# Nanobody variants against a VOC domain-containing protein

The target is a VOC domain-containing protein from Pseudomonadota: MAGTNRGAFHHIDLCVSDIEASIRVYGPVLEYMGYRRVSGGSGAEWDLPAEGRGASLGLIPCDPALKDHGYRRYAPGVQHIAWRAESREDVDRLHALLVEQGIKVLDPPAHYPQYSGDYYALFFEDPDGIKLEYAHTPGWL

The starting nanobody, numbered sequentially along its chain, is: QLQLVESGGGLVQAGGSMRLSCAASRNIENYSVGWHRQAPGKQRELVAKILFTVTRYADSVKGRFTISRDNTKNTVYLQMNSLKVEDTAVYYCAAFDISTLKLYWGQGTQVTVSS

Predicted complex (target, then binder):
Amino acid sequence: MAGTNRGAFHHIDLCVSDIEASIRVYGPVLEYMGYRRVSGGSGAEWDLPAEGRGASLGLIPCDPALKDHGYRRYAPGVQHIAWRAESREDVDRLHALLVEQGIKVLDPPAHYPQYSGDYYALFFEDPDGIKLEYAHTPGWL
Amino acid sequence: QLQLVESGGGLVQAGGSMRLSCAASRNIENYSVGWHRQAPGKQRELVAKILFTVTRYADSVKGRFTISRDNTKNTVYLQMNSLKVEDTAVYYCAAFDISTLKLYWGQGTQVTVSS
């Protein structure tokens, strides 16, 4: 039986130290993927409109008293976030966008056969060091 | 194949304002479009860029310059306020097509700021 979108992520909100700096990463990246910027109050918000299968990402200003705490990739918390790419060429185009926008690339596009057959991915980061991934995974999901 | 034509340059007194236009020969909504400038004896440098809804500025122009676009006219603007003599340069429009990775340049327009 074909499933619905039940259990899929609806939205993720990120606390960030500098909204303007984070918009300069998430804006181009999410809008490249088809997200649309919507009103986010003192933060920012993007919606992916997709036939009842939409998703949203939000940015929230961190508590100023906690700004120096920082993000730690290997502390308990979110280790990274990955988006689905439609092809290897799609991953390569996002990489070109990241370079053109001066966004920090951690690992340029490469194959990861240890994850699944034909797994092809790019890793990058936001201004707080949150790890981000764009992956084409036809052999997995 | 994409053609970019800059206009709006000229002579202006320090403290004044000027708006540059970059008219594209076709829709550039999905391009990274920017303004660069080259002063005499200096290397060309990025001034401002816009991709989708997101803008970026060189530190030397933040708060004084504003980049914007009008997709119905295929035109990108650079509003320059509080102009300084050091803003004197040839200003070039550039557009980068994310889909094809091609970069296009306009011919440039001279901006001269006199004291």

All structures and changes in binding described here are computed predictions, and none has been measured.

## CDR3 and CDR2 against the target helices

The first candidate carries L103->Y in the binder's CDR3, and predicted affinity rises. The leucine has no stable contact with the target, whereas the tyrosine just reaches target E100. A longer side chain with a polar tip plausibly suits this acidic neighbor. This candidate becomes the current lead, on which further mutations are made.

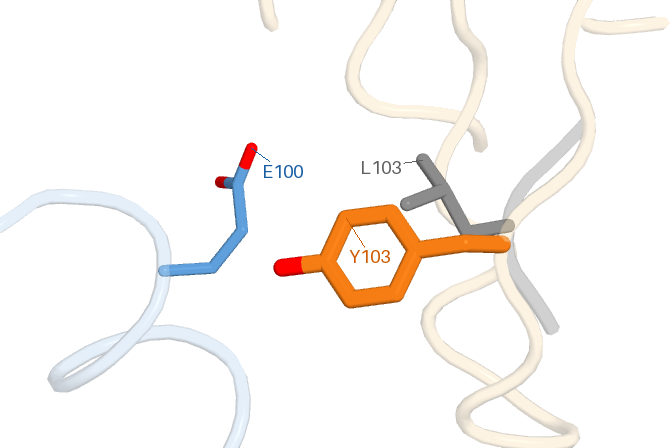
L103->Y beside target E100, with the old side chain in gray, the new one in orange and the target in blue. In every panel, a dashed line is a polar contact in that particular model; the discussion ignores those that don't recur across predictions.

F96->K, also in CDR3, is computed to be unfavorable. The phenylalanine rests against target E100, which the lysine only grazes. The binder shifts, gaining polar contacts with target R93 but losing contacts with Q101 and the E100 backbone. An opposite charge apparently cannot replace the ring's packing.

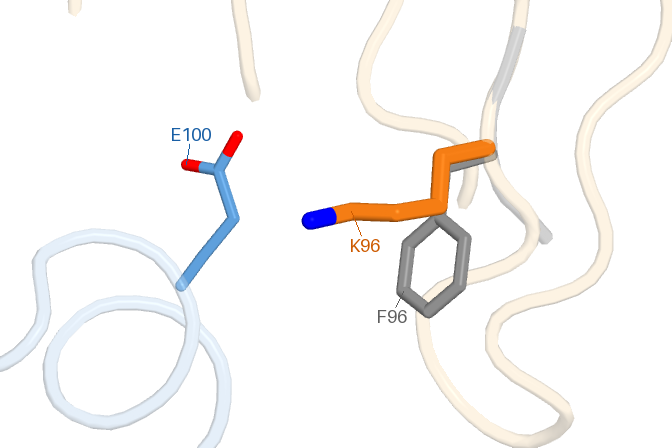
F96->K near target E100, with the old binder laid onto the new pose.

In CDR2, the predicted effect of T53->I is strongly negative. The threonine packs against target E31 and hydrogen-bonds to it through both backbone and side chain; with isoleucine, the binder cannot be placed reliably. Isoleucine keeps the branched shape but lacks the hydroxyl, which suggests that this polar group matters.

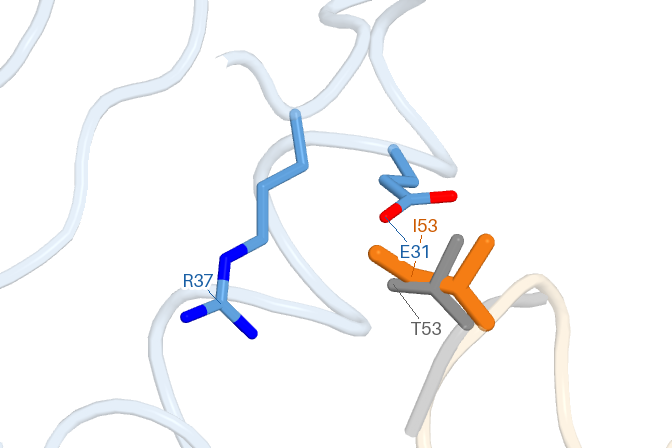
T53->I with target E31 and R37.

With I98->W in CDR3, predicted affinity falls sharply. The isoleucine lies against target Y32, while the tryptophan variant has no dependable binding arrangement. The double ring may be too bulky for the space.

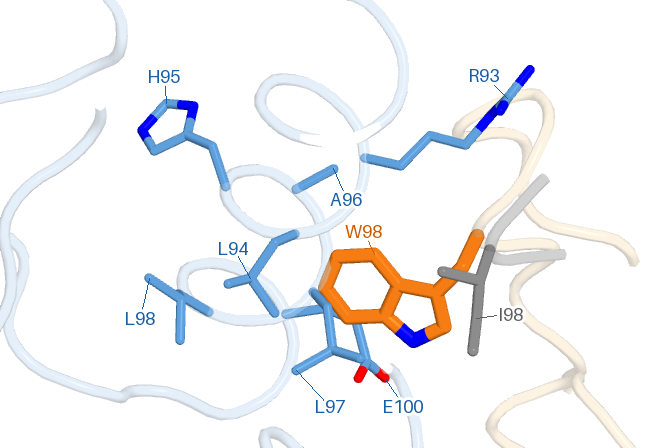
I98->W laid onto the earlier pose, among target residues including R93, A96, L97 and E100.

F96->S is computed to be highly unfavorable. It removes the ring that covers target E100, and the modelled complex becomes uncertain. Serine is probably too small to supply a comparable surface.

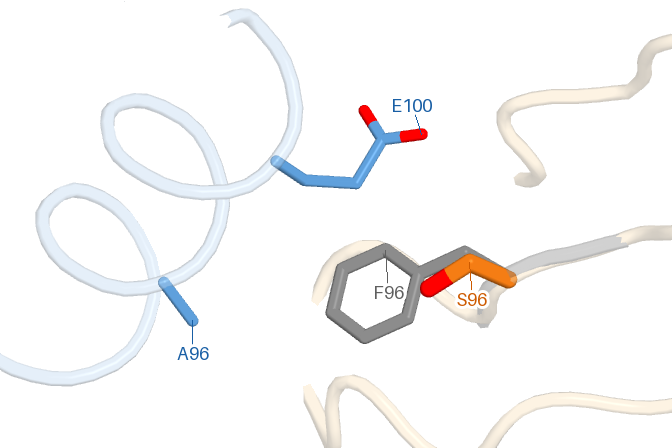
F96->S laid onto the earlier pose, beside target A96 and E100.

F52->K in CDR2 brings a large fall in predicted affinity. The phenylalanine nestles against target P28, E31 and Y32, but no convincing placement emerges with lysine. Despite the acidic E31, this patch seems to suit a broad nonpolar face better than a flexible charged chain.

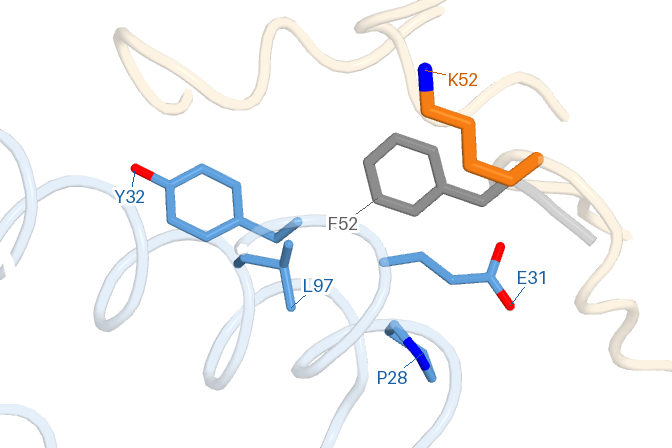
F52->K laid onto the earlier pose, with target P28, E31, Y32 and L97.

## Polar positions in CDR1 and CDR2

For S32->K in CDR1, the predicted effect is strongly negative. The serine hydrogen-bonds to target E100 and Q101, and the lysine leaves the binder's position unresolved. A long side chain likely cannot fit where a short hydroxyl already reaches both partners.

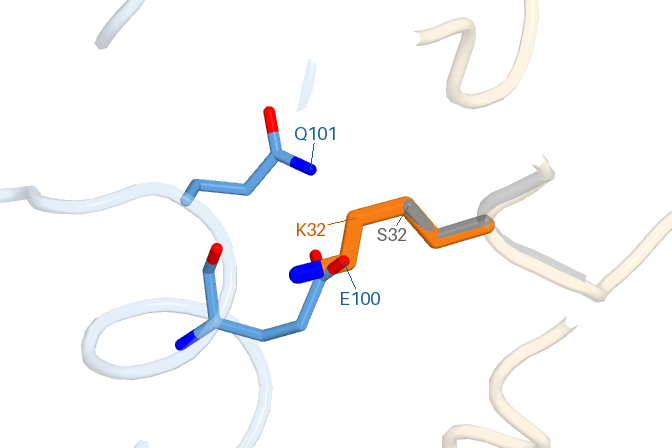
S32->K laid onto the earlier pose, next to target E100 and Q101.

Predicted affinity falls with R56->E in CDR2. The arginine sits near the like charge of target R24, so reversing its charge might look helpful. However, it also packs against target R24 and Q101 and hydrogen-bonds to both backbones and to the Q101 side chain. Glutamate keeps only the R24 packing, probably because it cannot donate hydrogen bonds.

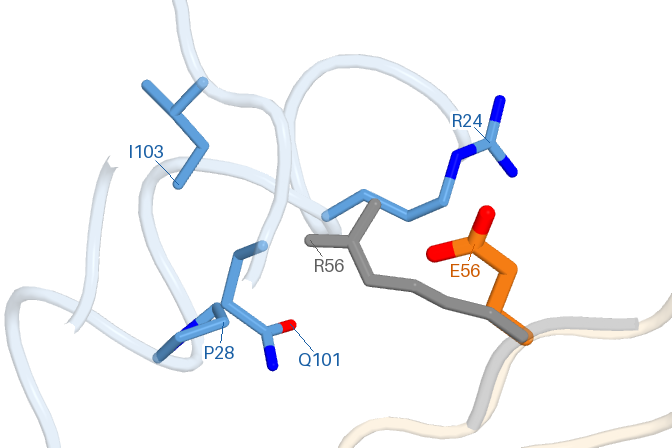
R56->E with target R24, P28, Q101 and I103.

T53->R is computed to be unfavorable. The threonine's hydrogen bonds to target E31 give way to glancing contacts with E31, Y32 and G34. The binder moves, forming a salt bridge from its E29 to target R93 while losing contacts with target Q101 and the E100 backbone. Close hydrogen bonding seems more useful here than charge alone.

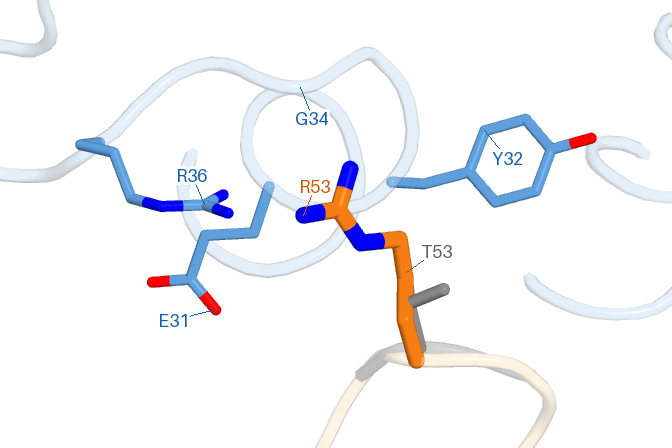
T53->R near target E31, Y32, G34 and R36, with the old binder laid onto the new pose.

## Around target A96, L97 and E100

The next candidate carries L101->A in CDR3, and the predicted effect is positive. The leucine packs against target A96, which the alanine hardly reaches. Elsewhere, binder Y103 gains a hydrogen bond to target E100, binder I98 trades target Y32 for R93, and binder R56 loses some contact with target R24 and Q101. The smaller residue may let CDR3 settle differently. A101 joins Y103 in the current lead.

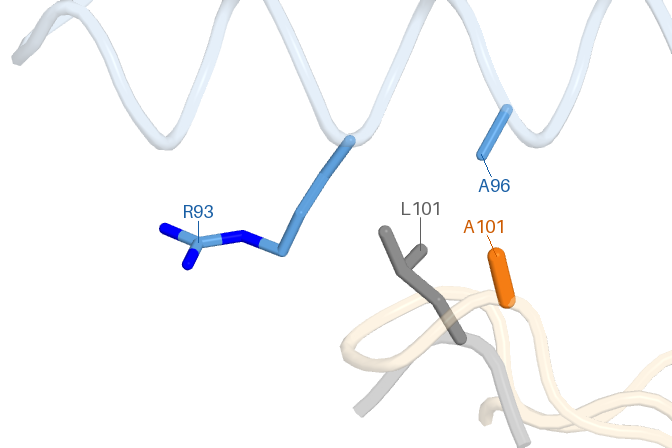
L101->A beside target R93 and A96.

L51->E in CDR2 is computed to be very unfavorable. The leucine sits against target L97 and Q101, whereas glutamate yields no trustworthy complex. Burying a negative charge on a largely nonpolar surface, close to target E100, is a likely cost.

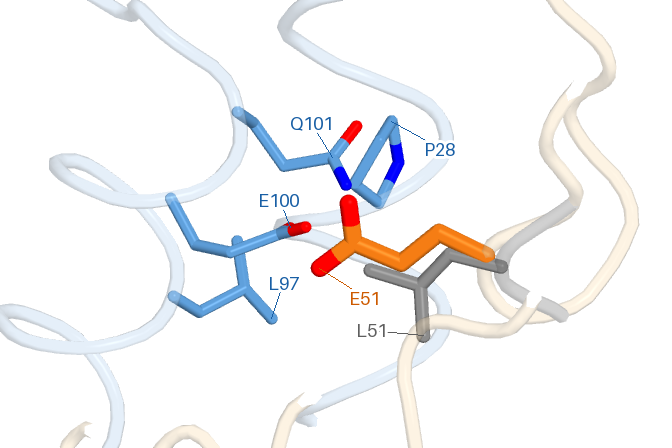
L51->E laid onto the earlier pose, with target P28, L97, E100 and Q101.

With F96->I, predicted affinity falls steeply. In the current lead, the ring contacts both target A96 and E100; with isoleucine, the binding geometry is uncertain. Hydrophobicity alone appears insufficient, pointing to the ring's size or flat shape.

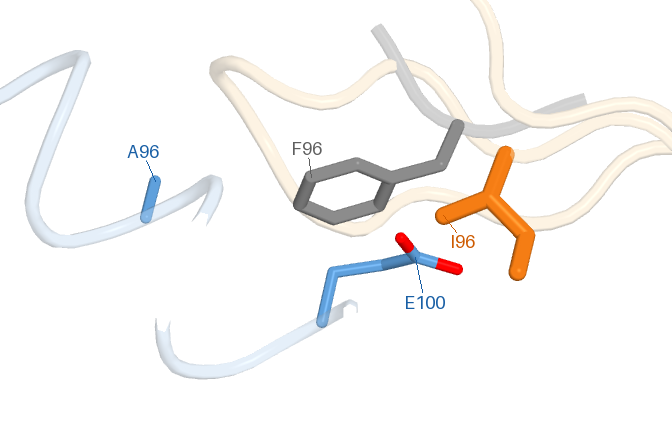
F96->I beside target A96 and E100.

K49->L in CDR2 has a negative predicted effect. The lysine forms a salt bridge with target E100 and a hydrogen bond to its backbone. Leucine can make neither and merely brushes target E100 and Q101. Binder Y103 also loses its bond to E100, suggesting that these polar contacts support each other.

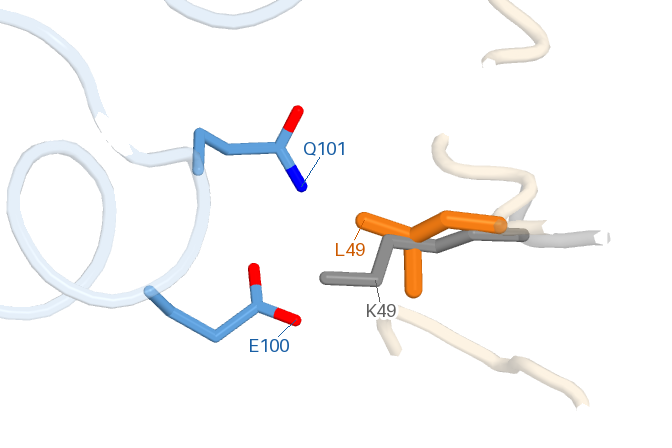
K49->L with target E100 and Q101.

I98->F is computed to be favorable. The isoleucine now packs against target R93 and L97, and phenylalanine keeps both while adding A96. Binder S99 gains packing against target R93, and binder R56 regains its bond to the target R24 backbone. A single ring may fill a space that tryptophan overfills, although tryptophan was tried before L101->A. F98 is carried into the current lead.

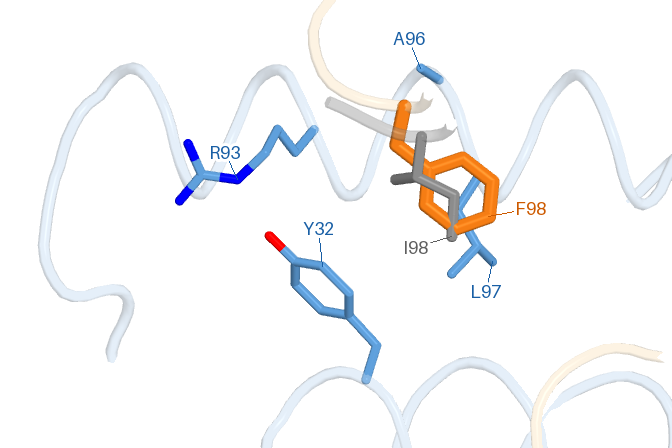
I98->F among target Y32, R93, A96 and L97.

S32->G produces a large fall in predicted affinity. The serine's hydrogen bonds to target E100 and Q101 disappear, and glycine makes no lasting contact. Together with the lysine result, this suggests that the position needs a hydrogen-bonding group as well as small size.

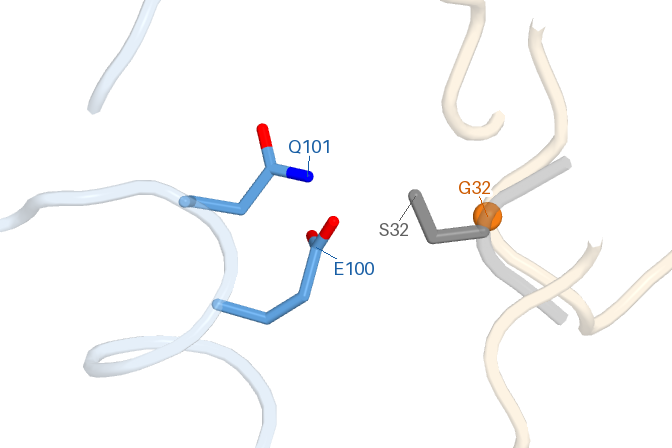
S32->G next to target E100 and Q101.

## The target arginines and the P28 patch

S99->D in CDR3 leaves predicted affinity about the same. Aspartate keeps the serine's packing against target R93 and adds a salt bridge, while binder R56 loses its bond to the target R24 backbone. That loss, or the cost of stripping water from the charges, may offset the gain. The current lead keeps S99.

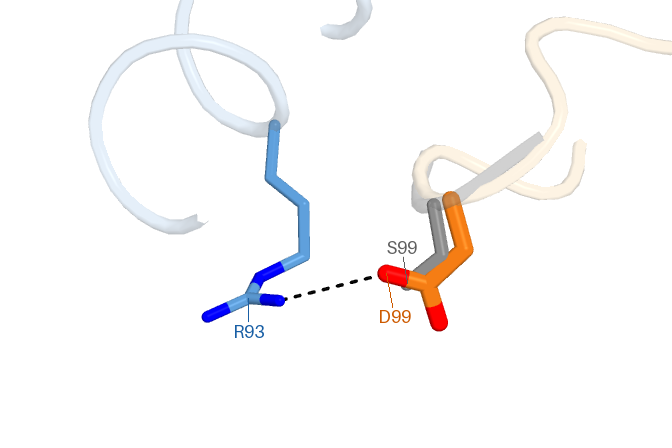
S99->D beside target R93.

R56->Q is computed to be roughly neutral. Glutamine retains the packing against target R24 and replaces the arginine's bonds to the R24 and Q101 backbones with a hydrogen bond to the Q101 side chain. Set beside glutamate, it implies that donating a hydrogen bond matters more than positive charge. R56 stays in the current lead.

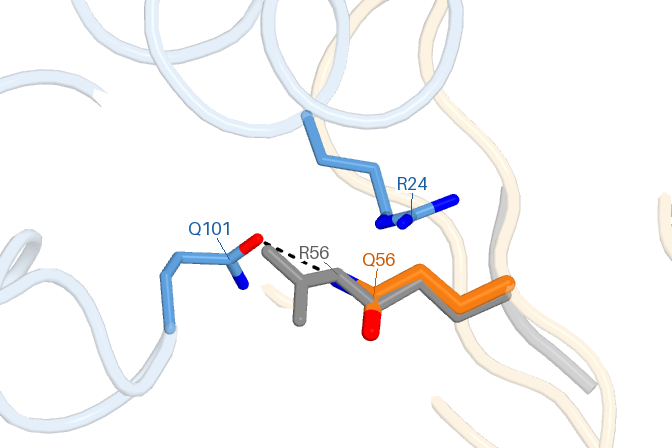
R56->Q with target R24 and Q101.

The predicted effect of F52->L is strongly negative. Phenylalanine spans target P28, E31 and Y32, but leucine reaches only E31. Binder R56 also loses its bond to the target R24 backbone, and binder S99 its packing against target R93. The aromatic face probably fits the proline and tyrosine rings in a way leucine cannot.

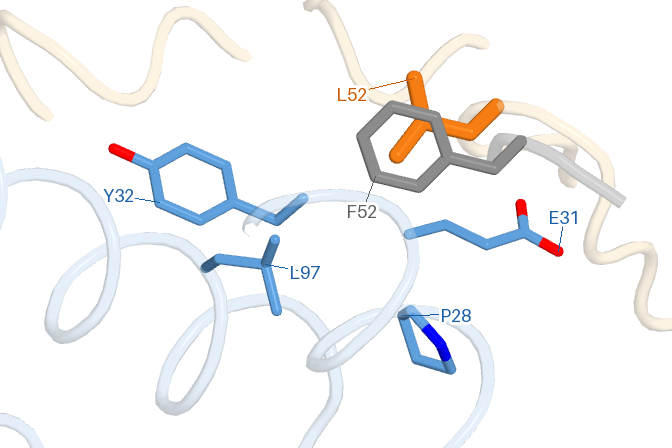
F52->L with target P28, E31, Y32 and L97.

## The whole interface

The best design combines L103->Y, L101->A and I98->F. Its predicted binding is far better than that of the starting nanobody, and its interface is modelled with confidence.

Its sequence is: QLQLVESGGGLVQAGGSMRLSCAASRNIENYSVGWHRQAPGKQRELVAKILFTVTRYADSVKGRFTISRDNTKNTVYLQMNSLKVEDTAVYYCAAFDFSTAKYYWGQGTQVTVSS

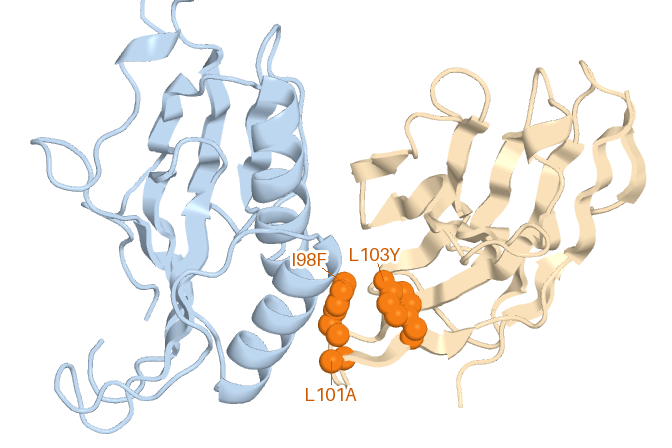
The final complex, with the target in pale blue, the binder in pale orange and the changed side chains F98, A101 and Y103 as orange spheres.

The predictions favor a binder that surrounds target E100 and Q101 with well-placed polar groups: a short hydroxyl at binder position 32, a positive charge at 49, a hydrogen-bond donor at 56 and a tyrosine at 103. Along the same target helix, they favor nonpolar packing from binder L51, F96 and F98, with a small residue at binder position 101. On the helix bearing target P28, E31 and Y32, they favor an aromatic ring at binder position 52 and a hydrogen-bonding threonine at 53. Binder position 99 tolerates either serine or aspartate.

They argue against charges at binder positions 51, 52 and 96, aliphatic substitutes for the rings at 52 and 96, tryptophan at 98, an acid at 56, and loss of the hydroxyl at 32 or 53. Across these candidates, shape and hydrogen bonding are better guides to predicted affinity than simply pairing opposite charges.